# Antibody Fv variants against Ap4A hydrolase

An aspartate in a loop rich in glycine and proline is the landmark of this site on diadenosine tetraphosphate (Ap4A) hydrolase from Actinomycetes. A helix with basic side chains leads into the loop, and strand residues and a second helix lie nearby.

Target sequence: MTPEPCPICAKHRGDGPLVGPVLHEDRLVVASLRADGPPGYAFVETRRHVGGLEDLTPDEAAALGRTTSGLARALAAVLPVERVHTFVAGLGVDHLHQHVYVRPRGTPADVPWWPPAPSALALDASTLAVRLRAQLS

Starting Fv: VH: QVQLVQSGAEVKKPGASVKVSCKASGYTFTEHHLHWVRQAPGQGLEWMGRIDPKDGGTKYAPRLQDRVTMTRDTSTSTVYMELSSLRSEDTAVYYCARLGNLREGGMDYWGQGTTVTVSS VL: DVVMTQSPLSLPVTLGQPASISCKSSQSLVKGVIYASINWFQQRPGQSPRRLIYENVARDSGVPDRFSGSGSGTDFTLKISRVEAEDVGVYYCMQVNPDPYTFGQGTRLEIK

The two are predicted to dock like this:
């Protein structure tokens, strides 16, 4: 009996389409850019299919935190960052994925944190990924 | 170091089958898909399919799916590709190639190639 | 299936001069939730293919920096800034996401 398809499980197995360049992968988490998102928009996903933050093991929670923090530092080194935002919603895909994205330096104070505003940066995801990986190593 | 070593050249008659092996070493065999790609003389590269050695799951190019079978033996870290009902247009060099990790993707290591000649 | 179209198919180049190879996909590889990456391979005469570029722009280990990849969406380019004699061979692009994986027709690079 096969579980219902999960697109995040499938891509982690190499069986489904990626949503963007993979920045980091280890035993517990995978981090990737979202190619059709604003520059620096990324996901940090658990390898294990878990539905929410409440189901993380301590090691998984630590890996998620370390990876998110490292990604935020890399983003700040490469892009004009005012703030890196992050959230978990989980209302569409039932595999834990943390959103990570950039509020650019110079964003007017009345622009809300969500949804991400259109970006004036002209930088494709593959080029950005090369730069971010250099910061993460 | 990652190494993919393929079986030797084969000469076959039309209608026969051929089974090519690809022995992997230098990495954890079950962590990477293996792909098969062929190249007819003077022609470009054609993707044939792949196998996940963890569970034996396969996907085949639609053009070949009725004639190709891929299997693996985890105890010897070996993948096999069998092509049946051979025709003269199946004459080619057959390569196995490893799918890289999620970050790099694509075929990062290739076997040396196996020449299969189909002639009457 | 995604069709990858390379141009030119034959590329004679003078030593030390630049070379540029185009690869175009029949549909966008960055559209909606789908992202595909382009690999570039070099096949020297009598040898197995060797990967040069992955993920459109990233050089593989040991690949000289005179090779560079660029592009996104439907249009991708491999450039060699200064062609050397050892660069003779056939160059292929390949898309790896979605399946089936598909190759361009190849571009034969020759020294004039």

All structures and binding outcomes here are computed predictions, with no experiment behind them. Numbering runs sequentially along each chain and follows no antibody scheme. Binder residues carry VH or VL, and unprefixed residues belong to the target. Each candidate is made from the template, meaning the best design so far, and is compared with it.

## CDR-L1 along the target loop

The predicted effect of VL Y35→L on target engagement is a large reduction. In the template, the tyrosine lies against L18, V19, G20, P21 and A35. It also makes a hydrogen bond to S126 and a backbone-to-backbone bond with L18. The leucine candidate cannot be placed reliably on the target, so it offers no contacts to compare. A smaller, branched side chain probably cannot cover this stretch as a flat ring does. The tyrosine stays.

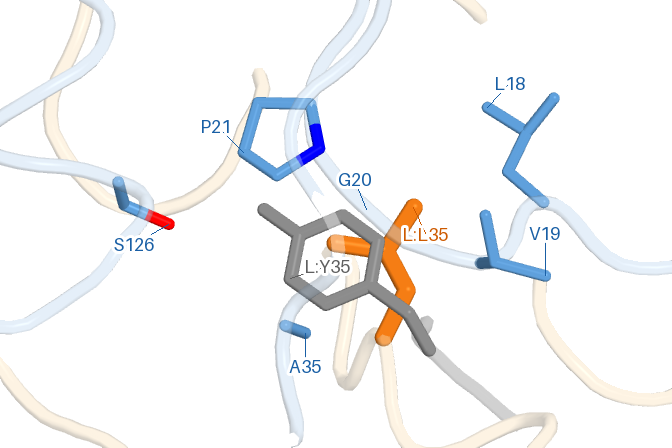
VL Y35→L beside L18 to P21, A35 and S126, with the old side chain gray, the new one orange and target residues blue. The close-ups each come from a single predicted structure, whose polar contacts are dashed; a bond that most other predictions lack is treated as absent in the text.

## CDR-H3 across helix, loop and strand

In this model, VH G105→R appears to leave the Fv better at binding. The glycine has no steady contact with the target, whereas the arginine hydrogen-bonds to the backbone of K11 and G16 and rests against G14 and L18. Nearby, VH L102 picks up K11 and VH N101 lets go of E25. Arginine offers reach and several hydrogen-bond donors, which plausibly suit the accessible carbonyls of a helix end and a glycine-rich loop. This candidate becomes the template.

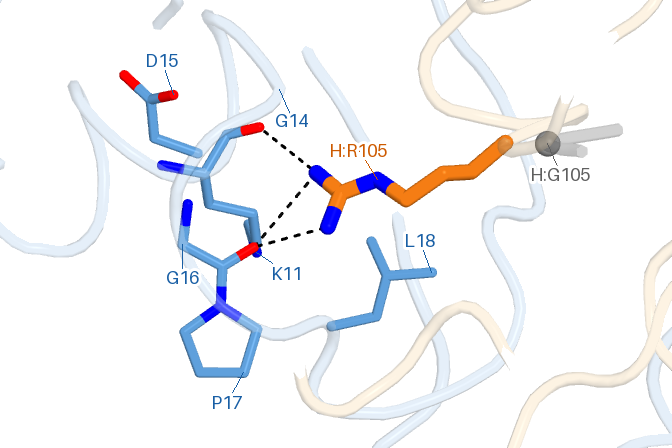
VH G105→R with target K11 and the loop from G14 to L18.

Here VH R103→Y is examined, and predicted binding is essentially unaffected. The arginine touches V22 and R133, bringing two positive charges close, and bonds to E25 through its backbone. The tyrosine instead lies against K11, H12, V22 and E25 and hydrogen-bonds to H12 and R47. Its neighbor VH L102 trades K11, H12 and V30 for R13 and G14, while VL E55 gains a backbone hydrogen bond to S126. The gains and losses seem to cancel, and the template keeps its arginine.

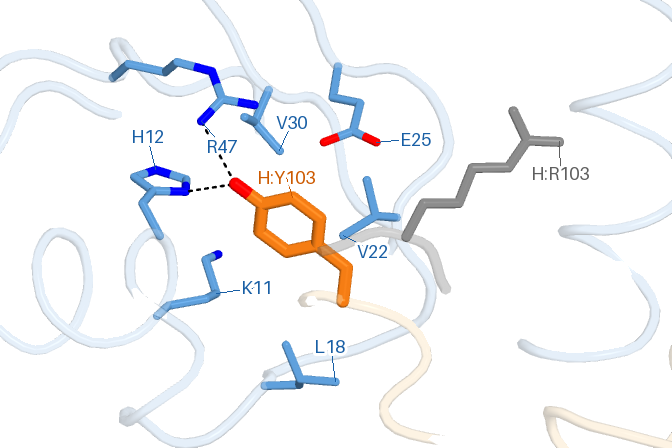
VH R103→Y among target K11, H12, V22, E25 and R47.

The VH D108→A candidate, built from the same template, is predicted to be the weaker binder. Neither side chain makes steady contact with the target. Elsewhere, VH L102 loses K11, and VH D52 no longer sits near the like charge of D15. These contacts do not explain the result, though the aspartate might help shape the base of CDR-H3. The change is dropped.

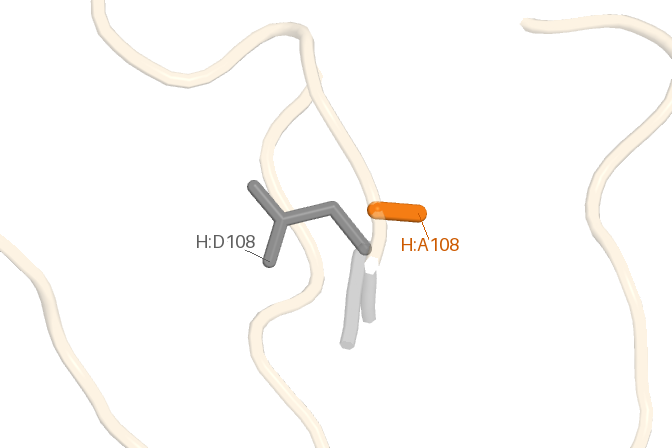
VH D108→A, with no target residue near enough to be drawn.

Following VH R103→D, the modelled complex shows severely impaired binding. The aspartate keeps the V22 contact and the backbone bond to E25 but gives up R133, and VH L102 loses K11. One like-charge pairing replaces another: arginine near R133 becomes aspartate near E25. The acidic pair may cost more because a short side chain, held by its backbone beside E25, has little room to turn away. The template is unchanged.

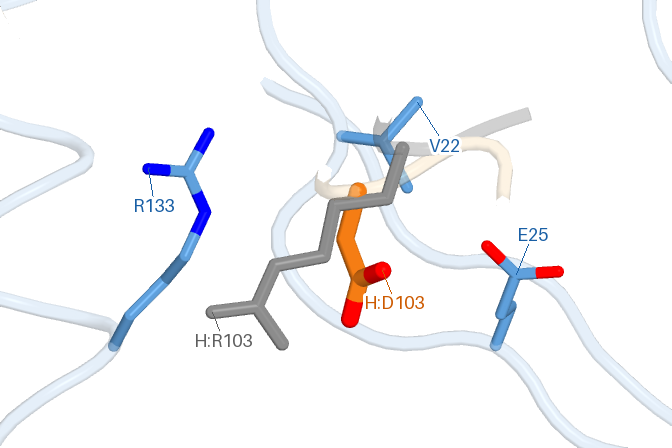
VH R103→D with target V22, E25 and R133.

## The VL loops around P21

In a word, the prediction for VL E55→V is worse, and by a wide margin. The glutamate forms a salt bridge with R133, touches P21 and hydrogen-bonds to the backbone of V22. With valine, no dependable binding pose emerges. A short nonpolar side chain can supply neither polar interaction, which is a likely reason. The glutamate stays.

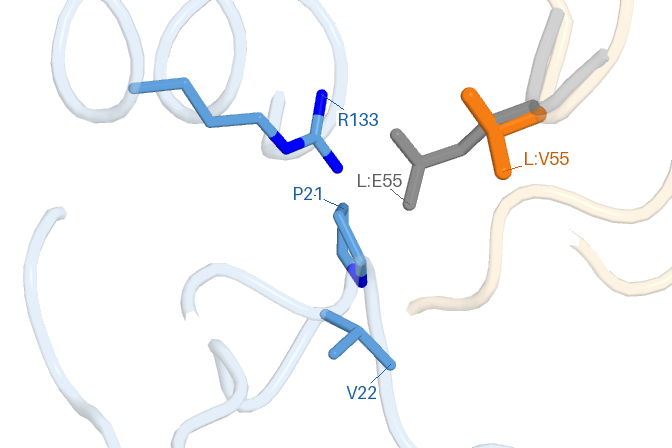
VL E55→V, laid onto the template's pose, with target P21, V22 and R133.

The computed effect of VL Y35→W is to leave target engagement comparable to the template's. Tryptophan covers the same residues as tyrosine, L18 to P21 and A35. It lacks the hydrogen bond to S126 but makes the backbone bond with L18, which this template does not. VH N101 regains E25, while VH R105 loses its hold on G14, G16 and L18. A broad aromatic face therefore seems to matter more here than the tyrosine hydroxyl. The change is not carried forward.

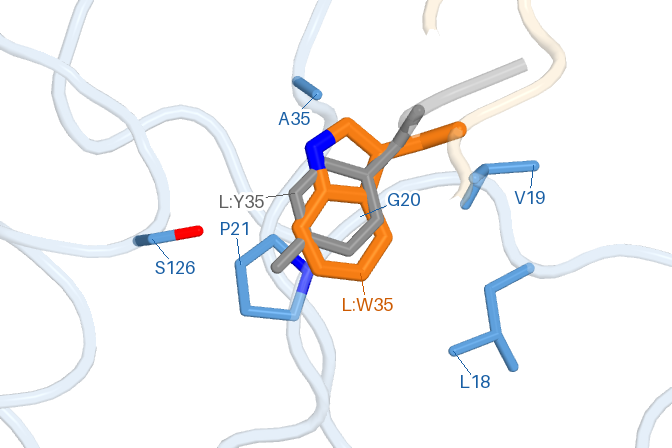
VL Y35→W against target L18 to P21, A35 and S126.

In this model, VL Y35→I appears to leave the Fv far worse at binding. Where the tyrosine spans L18 to P21 and A35 and bonds to S126, the isoleucine candidate has no trustworthy placement. Alongside leucine and tryptophan, this suggests that hydrophobicity alone is insufficient and that the size and flatness of a ring count. The template keeps tyrosine.

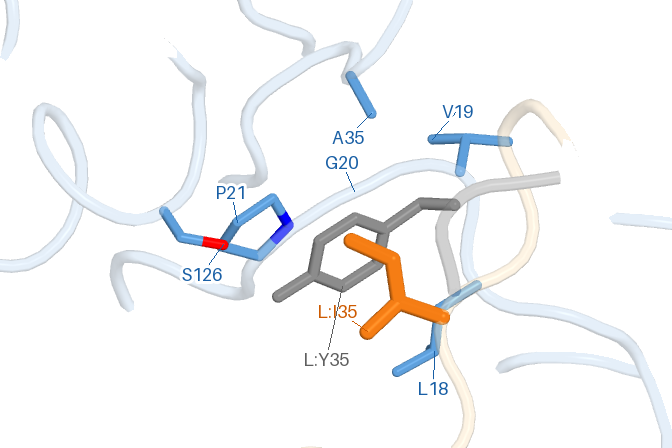
VL Y35→I with target L18 to P21, A35 and S126.

## VH and VL around V22

Here VH L102→F is examined, and predicted binding is diminished. The leucine fits among K11, H12, V22 and V30. Phenylalanine retains V22 and V30 and adds E25, but leaves both helix residues. Hydrogen bonds also disappear between the VH R103 backbone and E25, and between VL E55 and the V22 backbone. The rigid ring may fit poorly between helix and strand and unsettle its neighbors. Leucine is retained.

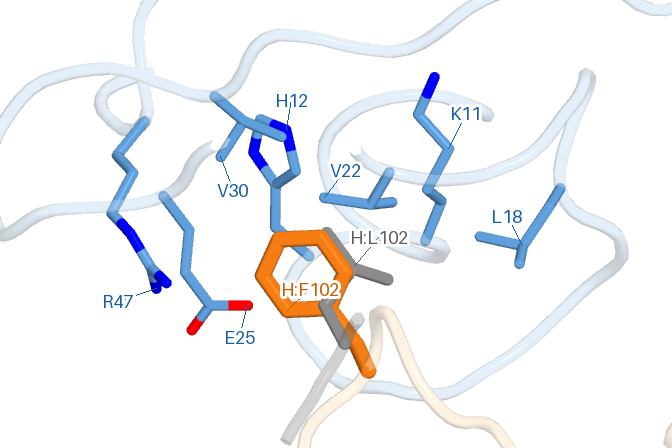
VH L102→F among target K11, H12, V22, E25 and V30.

Built from the template, the VL E55→F candidate is the weaker binder in the prediction. The ring contacts L18, P21 and V22, and its backbone bonds to S126, but the R133 salt bridge and the hydrogen bond to V22 are gone. VH L102 loses K11, and VH R103 no longer has its charge near R133. Both replacements for this glutamate remove the charge and both fall behind. The added packing may be why phenylalanine costs less than valine. The change is set aside.

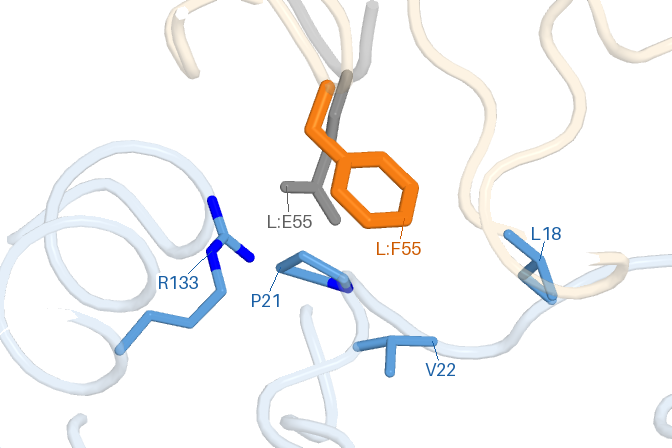
VL E55→F with target L18, P21, V22 and R133.

## CDR-H1 and CDR-L1, from R13 to V19

Following VH H33→T, the modelled complex shows improved binding. The histidine hydrogen-bonds to the backbone of R13 and leans on G14. Threonine gives up G14 and bonds with R13 backbone to backbone. CDR-H2 now engages too: VH D52 touches R13 and forms a salt bridge with it, and VH K54 also lies against it.

There are losses as well, namely the bonds from VH R103 to E25 and from VL Y35 to S126, and the contact of VL E55 with P21. One reading is that the smaller side chain lets R13 approach CDR-H2, and that this outweighs them. This candidate becomes the template.

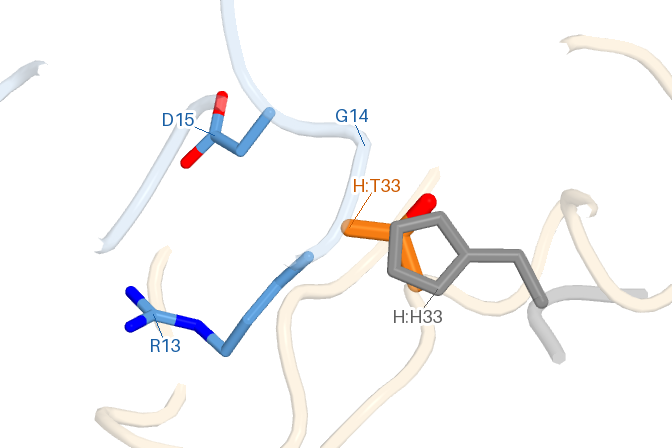
VH H33→T beside target R13, G14 and D15.

Summed up in a word, VL I34→V is predicted to be neutral. Isoleucine rests on P17, while valine, one carbon smaller, only grazes P17 and L18. The closer contact apparently contributes little. The template keeps isoleucine.

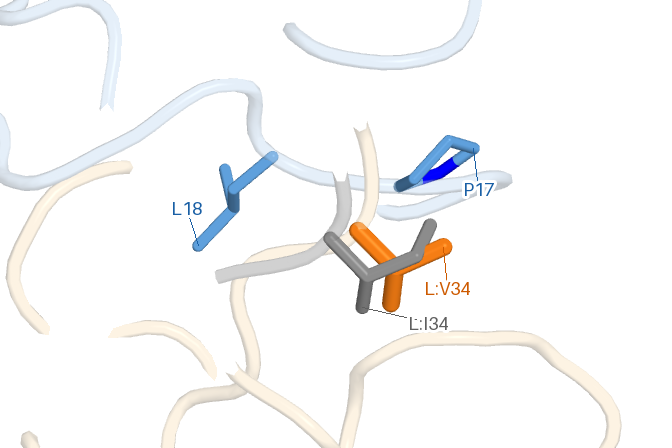
VL I34→V beside target P17 and L18.

The predicted effect of VH H32→Q on target engagement is a steep drop. The histidine only brushes R13, yet the glutamine candidate finds no reliable pose. So slight a contact does not account for the loss. The ring may support the conformation of the VH loops, though that is conjecture. Histidine stays.

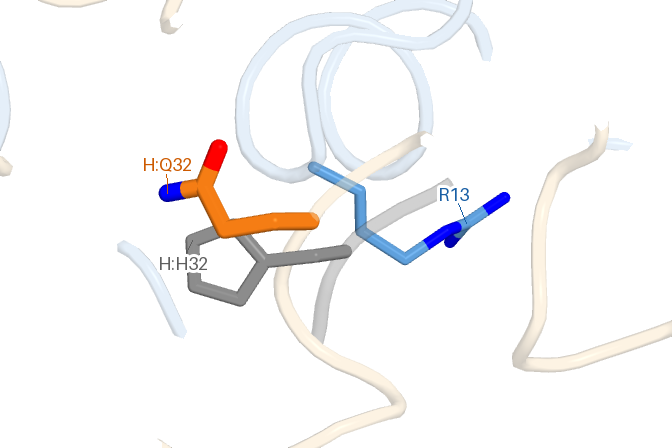
VH H32→Q near target R13.

In this model, VL V33→G appears to make the Fv a better binder. Valine and glycine alike make only glancing contact with L18, V19 and D36, and the one difference elsewhere is that VH L102 loses V22. The contacts leave the gain unexplained. Glycine allows backbone angles that valine disfavors, so it may ease the fit of CDR-L1. The change is carried into the template.

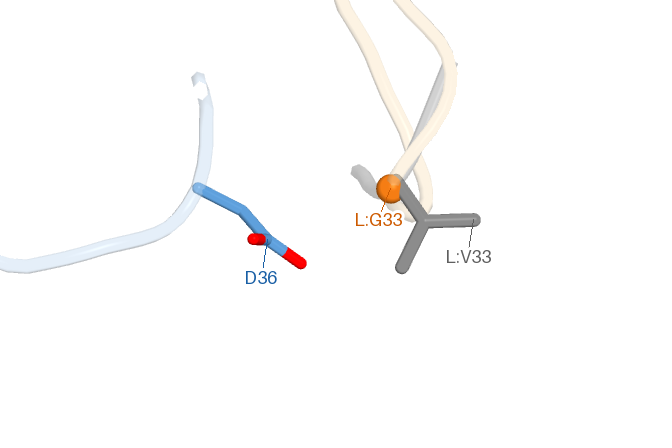
VL V33→G near target D36.

## CDR-H3 and CDR-L1 beside P21 and V22

Here VH R103→Y is examined on the current template, and predicted binding is greatly diminished. The arginine lies against V22 and R133. The tyrosine again hydrogen-bonds to H12 and R47, and it touches H12, V22, E25 and V30, but this time the pose shifts. VL Y35, VL E55 and VL N56 gain hydrogen bonds to S126. Meanwhile VH D52 loses its salt bridge with R13 and moves away from D15, and VH K54 no longer rests on R13.

The same change is neutral on the template that lacks VH T33 and VL G33. That template has no CDR-H2 grip on R13 to lose, which may explain the difference. An outcome on one background need not transfer to another. Arginine is retained.

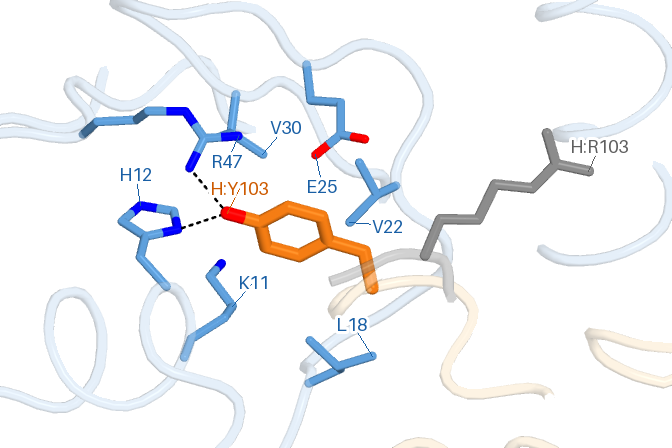
VH R103→Y among target H12, V22, E25, V30 and R47.

The VL Y35→L candidate, rebuilt from the current template, is predicted to be much the weaker binder. This time its contacts can be read. Leucine reaches only P21, giving up the tyrosine's contacts with L18, V19, G20 and A35 and the backbone bond with L18. VH N101 gains a hydrogen bond to the backbone of H12, and VH L102 loses K11. The shrunken footprint supports the inference that this position needs a broad ring. The change is dropped.

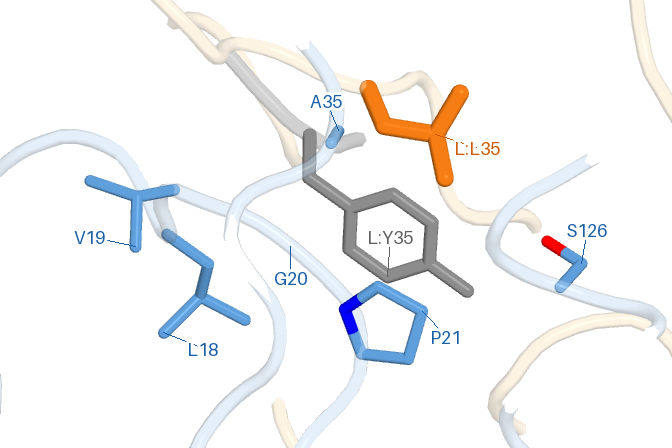
VL Y35→L with target L18 to P21, A35 and S126.

## The interface as a whole

The best design in the series carries VH H33→T, VH G105→R and VL V33→G. It ranks far above the starting Fv in predicted binding, and its interface is modelled with confidence.

Final Fv: VH: QVQLVQSGAEVKKPGASVKVSCKASGYTFTEHTLHWVRQAPGQGLEWMGRIDPKDGGTKYAPRLQDRVTMTRDTSTSTVYMELSSLRSEDTAVYYCARLGNLRERGMDYWGQGTTVTVSS VL: DVVMTQSPLSLPVTLGQPASISCKSSQSLVKGGIYASINWFQQRPGQSPRRLIYENVARDSGVPDRFSGSGSGTDFTLKISRVEAEDVGVYYCMQVNPDPYTFGQGTRLEIK

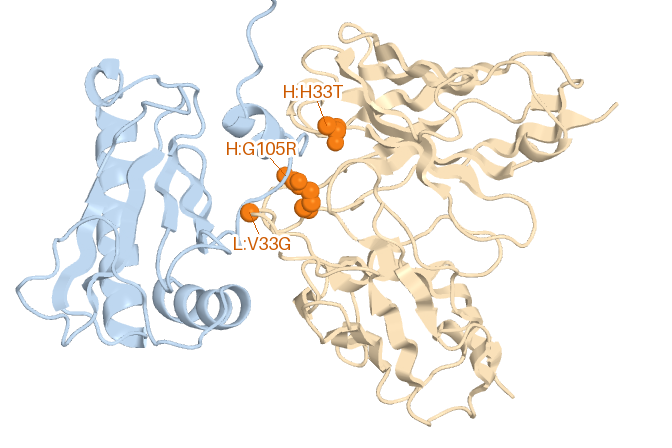
The whole final complex, with the target pale blue, the Fv pale orange and the side chains that differ from the start as orange spheres.

The predictions favor a binder that follows the target from K11 to P21 and engages its backbone as well as its side chains. At VH 105, arginine supplies the long hydrogen-bond donor that reaches K11 and G16. At VL 35, a broad aromatic side chain, tyrosine or tryptophan, covers L18 to P21. At VH 33, compact threonine is preferred to histidine and comes with a salt bridge from VH D52 to R13. VH R50 pairs with D15, although no candidate tests either CDR-H2 residue directly.

Toward the strand and second helix, the predictions favor leucine over phenylalanine at VH 102, arginine at VH 103, and glutamate at VL 55 to pair with R133. Among positions with little or no target contact, they favor glycine at VL 33, histidine at VH 32 and aspartate at VH 108. VL 34 accepts either isoleucine or valine.

They disfavor branched aliphatic side chains at VL 35, nonpolar ones at VL 55, and an acid at VH 103 beside E25. Tyrosine at VH 103 is also disfavored in the design where CDR-H2 holds R13, despite the hydrogen bonds it adds.